Interviewer: What is the target, and where does the binder sit?

Designer: It is a surface-adhesin E family protein from Acinetobacter bereziniae. The site is a largely hydrophobic helix near the start of its chain, with neighbouring loops and part of a helix near the end. All structures and binding outcomes here are computer predictions, not measurements.

Interviewer: The target sequence is: FNCMKKFIYILGVIVFCSEAAAKSDWLEMGRTDEFNYFINVPSVKNINVYGKPIIQAWIKMEIYNDITKDGLSVGDYSLLLYHINCEDETIGLKSSTDYKSNGKTLGRSLNYTYVEMKDVIPNSIGQGILSYGCAAIEYKNSK

The starting design, a three-helix minibinder of 72 residues, is: SEMIKMAEEIVEYARDLVKKMKNGSMSKDDVVKKLFDRIKKGVKKFGEDATDEEIDELVAKMIKQFLKQLSQ

Predicted starting complex, target first:
């Protein structure tokens, strides 16, 4: 992985942690046309999946621009649980649950027994998940 | 690690600059310029193959994020 980009993501995590107690647990990673994406830095942790060290991280995908007109509104969101392999540079979706802005579940959820790990696409939201997750765990391990 | 230590030093410097901006002793433009110079110096230590244009783009994005987070 590029050391320059690693440094930049580590800077982002440290800035976030220096203010996190007063603001929010969610670090904004980027936006698409409809969704704003966040990573929950406090929840990033090591887990063991059949002997392999895996990073687990919660991602929030929030509607900030309602362009689909599918009965969802600005502020509605999904919570996504991702597995991250920093050595292989892969990520996989473990679970997804949809919510209304008031925090009530919409009853739509996915949970995978087997997590398919995939290479990240450069400059995608998936790159952000990998990079911020790996930076967060490295910073936490340094403390 | 050396990378984390340098990043922590940059963040403390950024926090001090934002404090000066909020109390009026330093303009936003001066804060941006000082942050740009300091972050670029750090990035260059780790990005020897990157062009100046690539580095400048990354640093500018970083400053936007820093100011958004630290000014809230």
């Amino acid at each position: 992985f590029n050391c320059m980009k690693k440094f930049i993501y580590i800077l982002g995590v440290i800035v976030f942690c220096s203010e996190a107690a007063a603001k929010s647990d969610w670090l904004e990673m980027g936006r698409t046309d409809e969704f704003n994406y966040f990573i929950n830095v406090p929840s990033v942790k090591n887990i063991n999946v059949y002997g392999k060290p895996i990073i687990q991280a919660w991602i929030k995908m929030e509607i900030y621009n309602d362009i689909t007109k599918d009965g969802l509104s600005v502020g509605d969101y999904s919570l996504l649980l991702y597995h991250i392999n920093c050595e292989d540079e892969t990520i996989g979706l473990k679970s997804s649950t949809d919510y209304k802005s008031n925090g009530k579940t919409l009853g739509r959820s996915l949970n995978y027994t087997y997590v398919e790990m995939k290479d990240v696409i450069p400059n995608s939201i998936g790159q952000g998940i990998l990079s911020y997750g790996c930076a967060a765990i490295e910073y936490k391990n340094s403390k | 690690s050396e990378m984390i230590k340098m990043a922590e030093e940059i963040v403390e410097y950024a926090r001090d600059l934002v404090k000066k901006m909020k109390n009026g002793s330093m303009s936003k433009d001066d804060v941006v310029k000082k942050l740009f110079d300091r972050i670029k110096k750090g990035v260059k230590k780790f990005g020897e193959d990157a062009t100046d244009e690539e580095i400048d783009e990354l640093v500018a994005k970083m400053i936007k994020q820093f100011l958004k987070q630290l000014s809230q």

What happens with Ile4Lys and Gln72Glu in the binder?

Designer: Predicted binding is far weaker. In the starting design, Ile4 on the first helix rests against target Ile10, Glu138, Tyr139 and Ser142, while the backbone of terminal Gln72 hydrogen-bonds to target Lys23. A charge may suit Ile4's partly hydrophobic surroundings poorly, but the variant cannot be placed reliably, so its contacts are unknown.

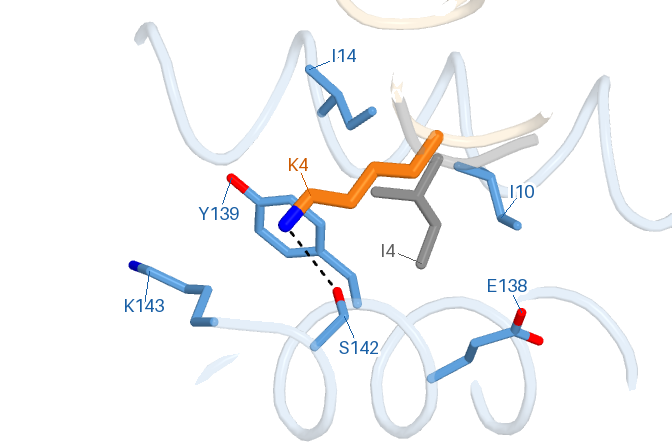
Ile4Lys near target Ile10, Glu138 and Tyr139, with the old side chain gray, the new one orange and target residues blue. Throughout, dashed lines are the polar contacts of just the one model drawn; the text follows the consensus of the predictions, so the two can differ.

Interviewer: And Ile4Arg with Leu70Gln?

Designer: This variant comes out behind the starting design in the prediction. Arg4 keeps contact with target Tyr139 and hydrogen-bonds to Ser142, but leaves Ile10 and Glu138. On the third helix, Gln70 loses leucine's packing against target Val15 and Glu19. Salt bridges to target Glu19 and Lys143 also disappear, so both packing and charge pairing may suffer.

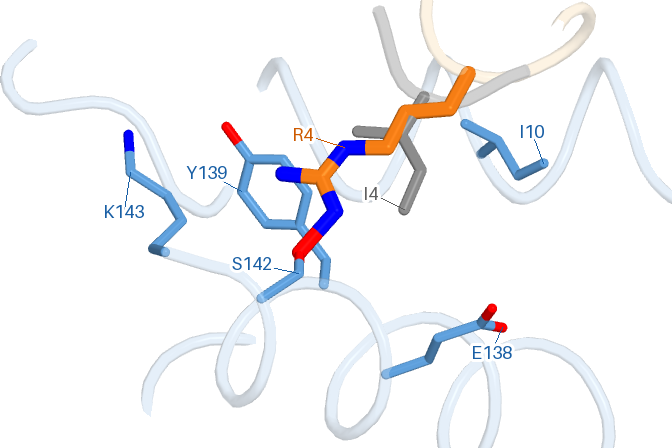
Ile4Arg beside target Ile10, Tyr139 and Ser142.

Interviewer: What about Met6Glu with Leu70Phe?

Designer: Predicted binding is stronger, and this becomes the current lead. Glu6 on the first helix lies against target Phe7, as methionine did, while Phe70 only grazes target Val15, Ser18 and Glu19. Binder Leu58 gains target Ile8, and binder Gln65 bonds to the backbone of target Gly12, though the first helix loses some packing. The contacts don't clearly explain the gain.

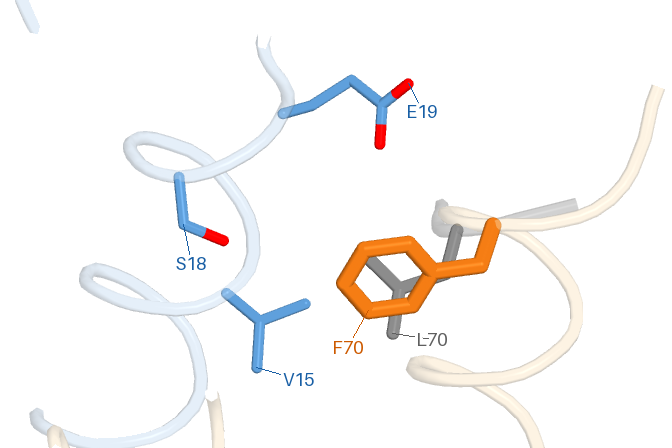
Leu70Phe beside target Val15, Ser18 and Glu19.

Interviewer: How do Glu8Gly and Gln69Asn fare on that background?

Designer: They are predicted to weaken binding. Glu8 on the first helix touches target Ile14 and forms a salt bridge with Lys143. Glycine loses the bridge and most of that contact, and generally makes helices less stable. On the third helix, the shorter Asn69 keeps target Val15 but trades Phe16 for Ala20.

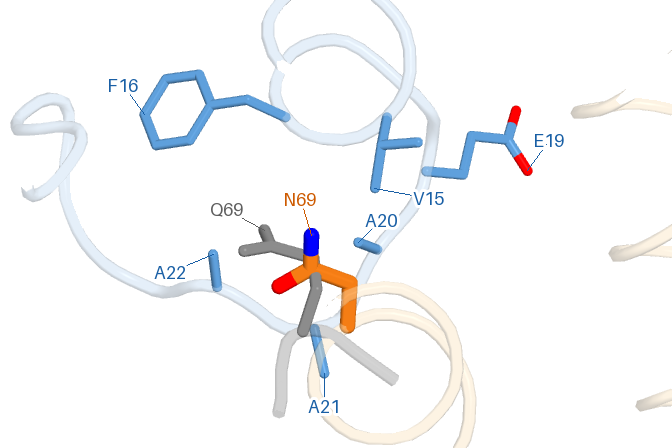
Gln69Asn with target Val15, Phe16 and Ala20.

Interviewer: What do Ala50Tyr and Gln69His do?

Designer: The variant is far inferior by the score. In the loop after the second helix, Tyr50 keeps alanine's contact with target Met4 and adds a hydrogen bond to Asn2. His69 stays on target Val15 but exchanges Phe16 for Glu19, and binder Leu58 loses target Ile8. Lost hydrophobic packing may outweigh the new polar contacts.

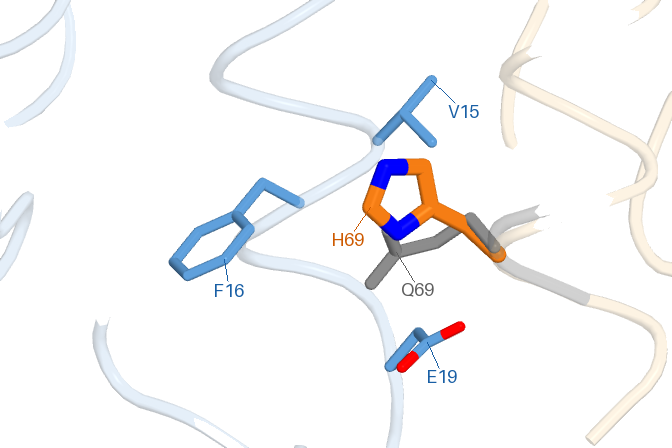
Gln69His with target Val15, Phe16 and Glu19.

Interviewer: And Met3Leu with Phe46Gly?

Designer: Predicted binding is much weaker. Leu3 on the first helix retains methionine's contacts with target Lys6, Phe7 and Ile10, though not Cys3. Phe46 on the second helix covers target Cys3 and Phe7 and shares a backbone hydrogen bond with Met4, whereas glycine makes no lasting contact. Losing the ring is a plausible cause, although it isn't isolated.

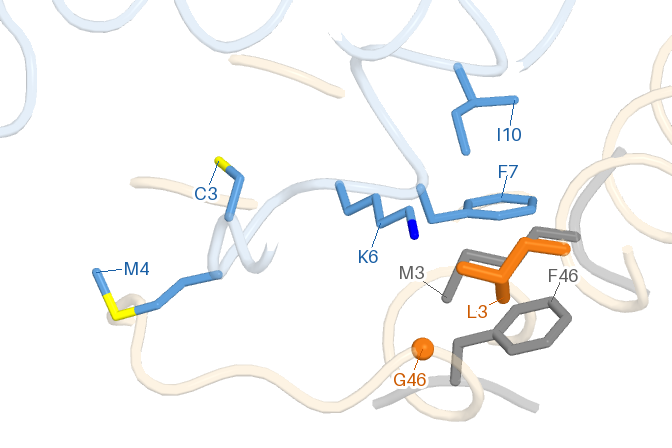
Met3Leu and Phe46Gly around target Cys3, Met4 and Phe7.

Interviewer: How about Glu6Ile with Glu8Asp?

Designer: That pair comes out behind in the prediction. Ile6 still meets target Phe7. Asp8 keeps the negative charge, yet loses the salt bridge to target Lys143 and only brushes Ile14 and Tyr139. Being one carbon shorter, it probably lacks the reach.

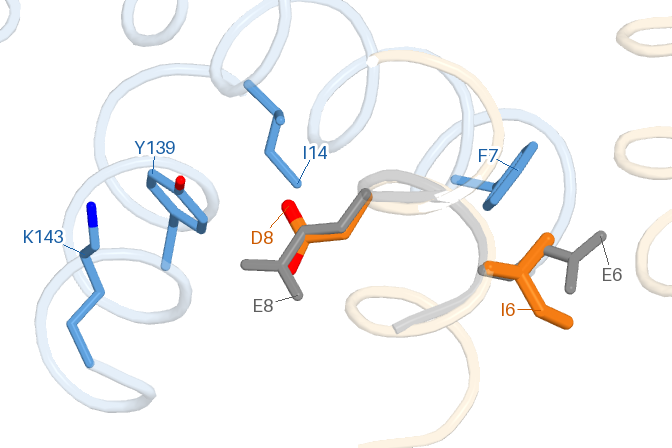
Glu8Asp and Glu6Ile with target Phe7, Ile14, Tyr139 and Lys143.

Interviewer: What follows from Phe46Leu and Phe66His?

Designer: They are predicted to weaken binding greatly. Leu46 retains target Phe7 but loses Cys3 and the backbone bond to Met4. On the third helix, Phe66 lies against target Leu11 and Val15, while His66 instead meets target Gly12 and hydrogen-bonds to Tyr132. Both substitutions give up hydrophobic contacts, which may explain the cost.

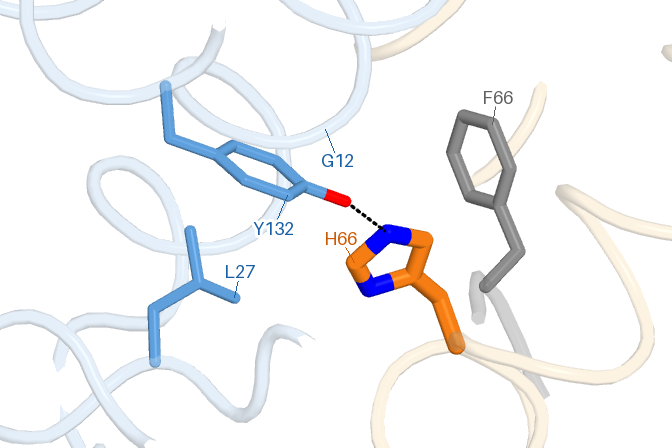
Phe66His near target Gly12, Leu27 and Tyr132, with the old binder laid onto the new pose.

Interviewer: And Ile39Val with Phe70Leu?

Designer: Predicted binding is about the same, so the current lead stays. Either side chain at position 39, on the second helix, only skims target Leu11, and position 70 remains marginal near target Ser18 and Glu19. Restoring leucine without evident cost suggests Phe70 is not essential.

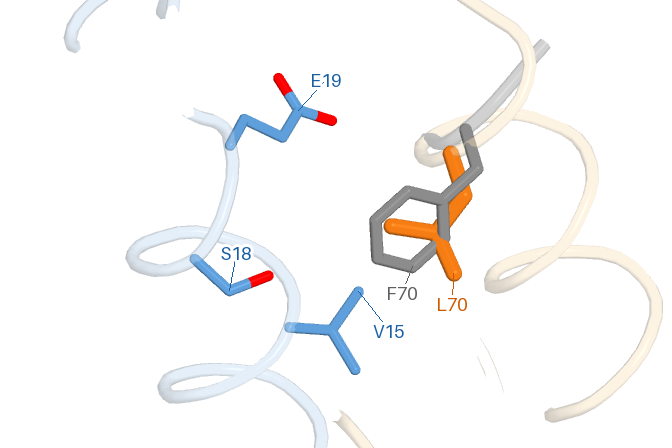
Phe70Leu beside target Val15, Ser18 and Glu19.

Interviewer: What about Arg15His with Ala50Met?

Designer: The variant is roughly level by the score and isn't kept. On the first helix, His15 hydrogen-bonds to target Ser18, whose backbone arginine engaged. The longer Met50 reaches target Ile8 as well as Met4, but binder Phe46 loses its backbone bond to target Met4. Gains and losses may cancel.

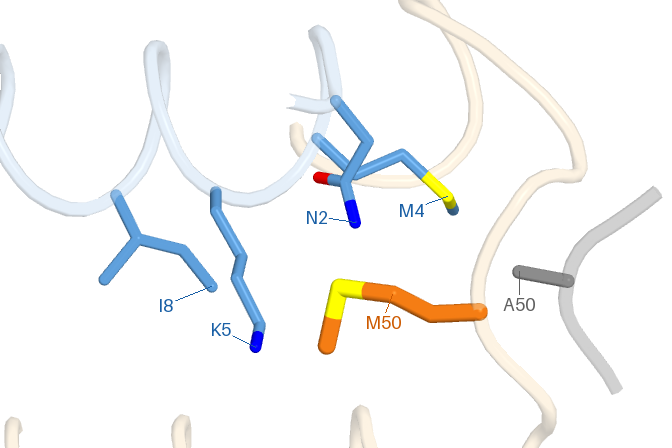
Ala50Met near target Met4 and Ile8.

Interviewer: How do Val43Leu and Glu48Gln fare?

Designer: Predicted binding is far stronger, making this the current lead. The pose shifts, and on the second helix Leu43 contacts target Phe7 and Ile8, where valine met Met4 and Phe7. In the loop, Glu48 had no stable partner, but Gln48 lies against target Met4 and Phe7 and hydrogen-bonds to the backbone of Lys6 and Phe7. A neutral amide is easier to bury than a carboxylate and can donate hydrogen bonds, while leucine offers more hydrophobic surface, so either could contribute. Binder Glu8 also gains a hydrogen bond to target Tyr139, and binder Ile39 settles against target Leu11.

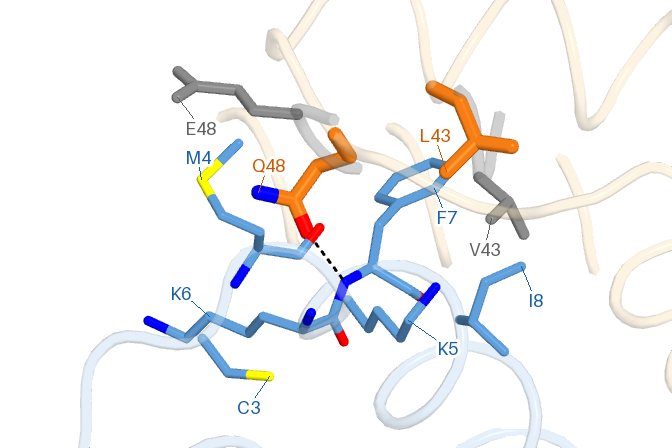
Glu48Gln and Val43Leu with target Met4, Lys6, Phe7 and Ile8, with the old binder laid onto the new pose.

Interviewer: From there, what do Asp49Phe and Leu58Ile do?

Designer: They come out far behind in the prediction. Loop residue Asp49 shares a backbone hydrogen bond with target Met4, whereas Phe49 finds no steady partner. On the third helix, Ile58 keeps target Ile8 but loses Leu11. The pose shifts, and binder Glu8 leaves target Tyr139. A bulkier loop or a differently branched side chain may disturb the fit.

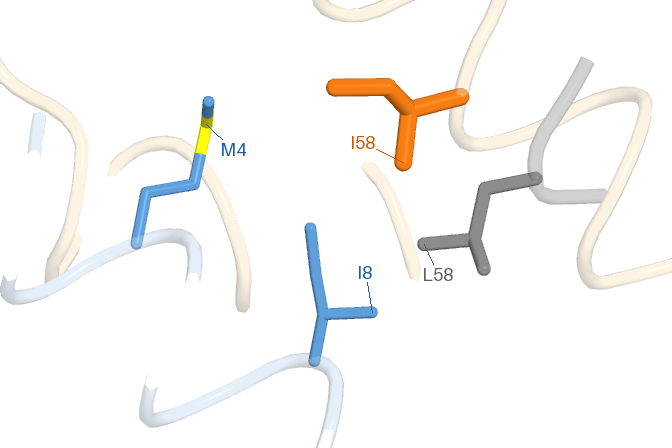
Leu58Ile near target Met4 and Ile8, with the old binder laid onto the new pose.

Interviewer: And Glu54Asp with Phe66Leu?

Designer: Predicted binding is essentially unchanged, and the current lead stands. On the third helix, Asp54 preserves the salt bridge to target Lys5, and Leu66 preserves packing against target Val15. A shorter acid and a smaller hydrophobic side chain seem sufficient here.

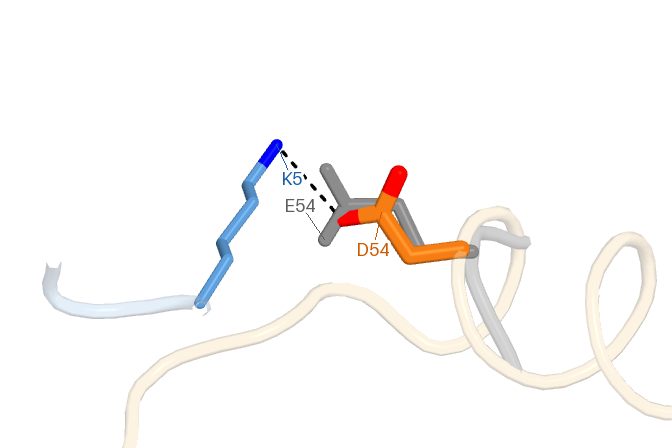
Glu54Asp beside target Lys5.

Interviewer: What happens with Met3Ile and Asp49Trp?

Designer: This variant is far inferior by the score. Ile3 keeps target Lys6 and Phe7 and adds Ile10, but Trp49 loses the backbone bond to target Met4 and merely grazes Phe1. The pose shifts, and binder Gln48 also loses target Met4. Again, an aromatic residue at 49 may upset the loop's shape.

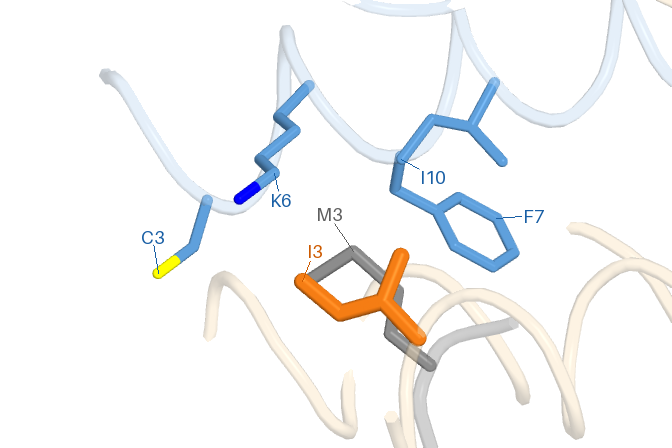
Met3Ile with target Lys6, Phe7 and Ile10.

Interviewer: How about Glu8Gln with Arg15Met?

Designer: The pair is predicted to weaken binding sharply. Gln8 touches target Ile14 but loses the hydrogen bond to Tyr139 and the salt bridge to Lys143. Binder position 15 hardly contacts the target before or after. Since glutamine matches glutamate's length, the missing charge is a likely contributor.

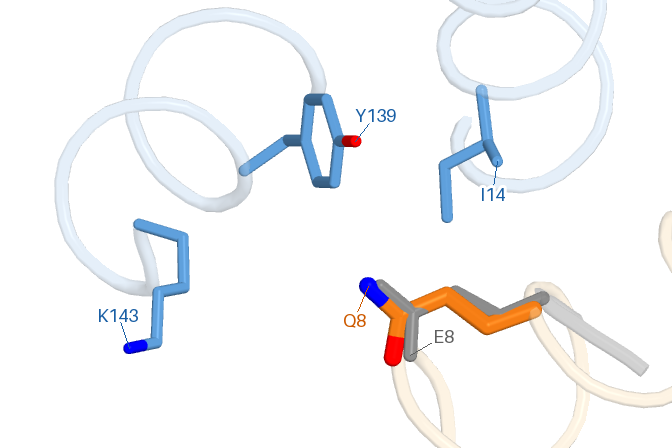
Glu8Gln with target Ile14, Tyr139 and Lys143.

Interviewer: And Met3Asn with Glu54Phe?

Designer: Predicted binding is weaker. Asn3 keeps target Phe7 but loses Lys6, and Phe54 swaps the salt bridge with target Lys5 for packing against Ile8. The binder loop also loses hydrogen bonds to the backbone of target Met4 and Lys6. The added hydrophobic contact apparently doesn't compensate.

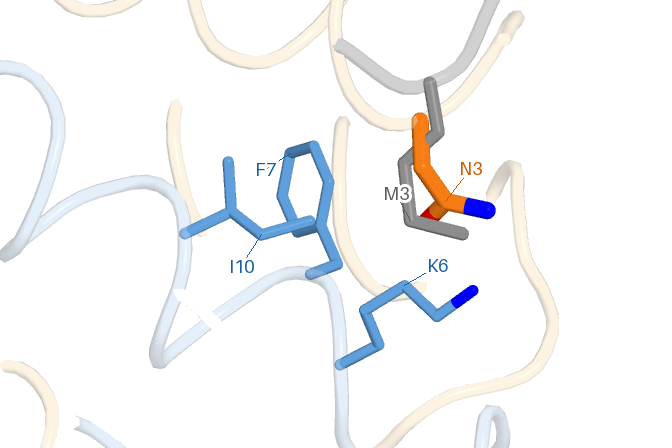
Met3Asn near target Lys6, Phe7 and Ile10.

Interviewer: Which design is best overall?

Designer: The one carrying Met6Glu, Val43Leu, Glu48Gln and Leu70Phe. Its predicted binding is far stronger than the starting design's, and its interface is modelled with confidence.

Its sequence is: SEMIKEAEEIVEYARDLVKKMKNGSMSKDDVVKKLFDRIKKGLKKFGQDATDEEIDELVAKMIKQFLKQFSQ

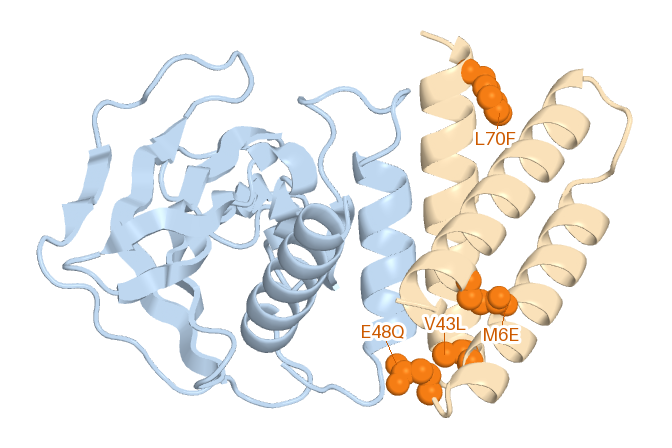
The final complex, with the target pale blue, the binder pale orange and side chains that differ from the start as orange spheres.

Interviewer: So what does this target want from a binder?

Designer: The predictions favor hydrophobic cover along target Phe7, Ile8, Leu11 and Val15, supplied by binder residues including Ile10, Val11, Leu43, Phe46, Leu58 and Met62. They also favor isoleucine at binder position 4 and accept phenylalanine or leucine at 66 and 70.

Around that surface, they favor binder Gln48 and Asp49 holding the target backbone at Met4, Lys6 and Phe7. Binder position 8 appears to need both glutamate's reach and its charge for target Lys143, while either acid at binder 54 serves target Lys5.

They disfavor variants with a positive charge at binder position 4, a shorter or neutral residue at 8, a smaller one at 46, or an aromatic at 49. Because the substitutions come in pairs, each of these preferences remains an inference.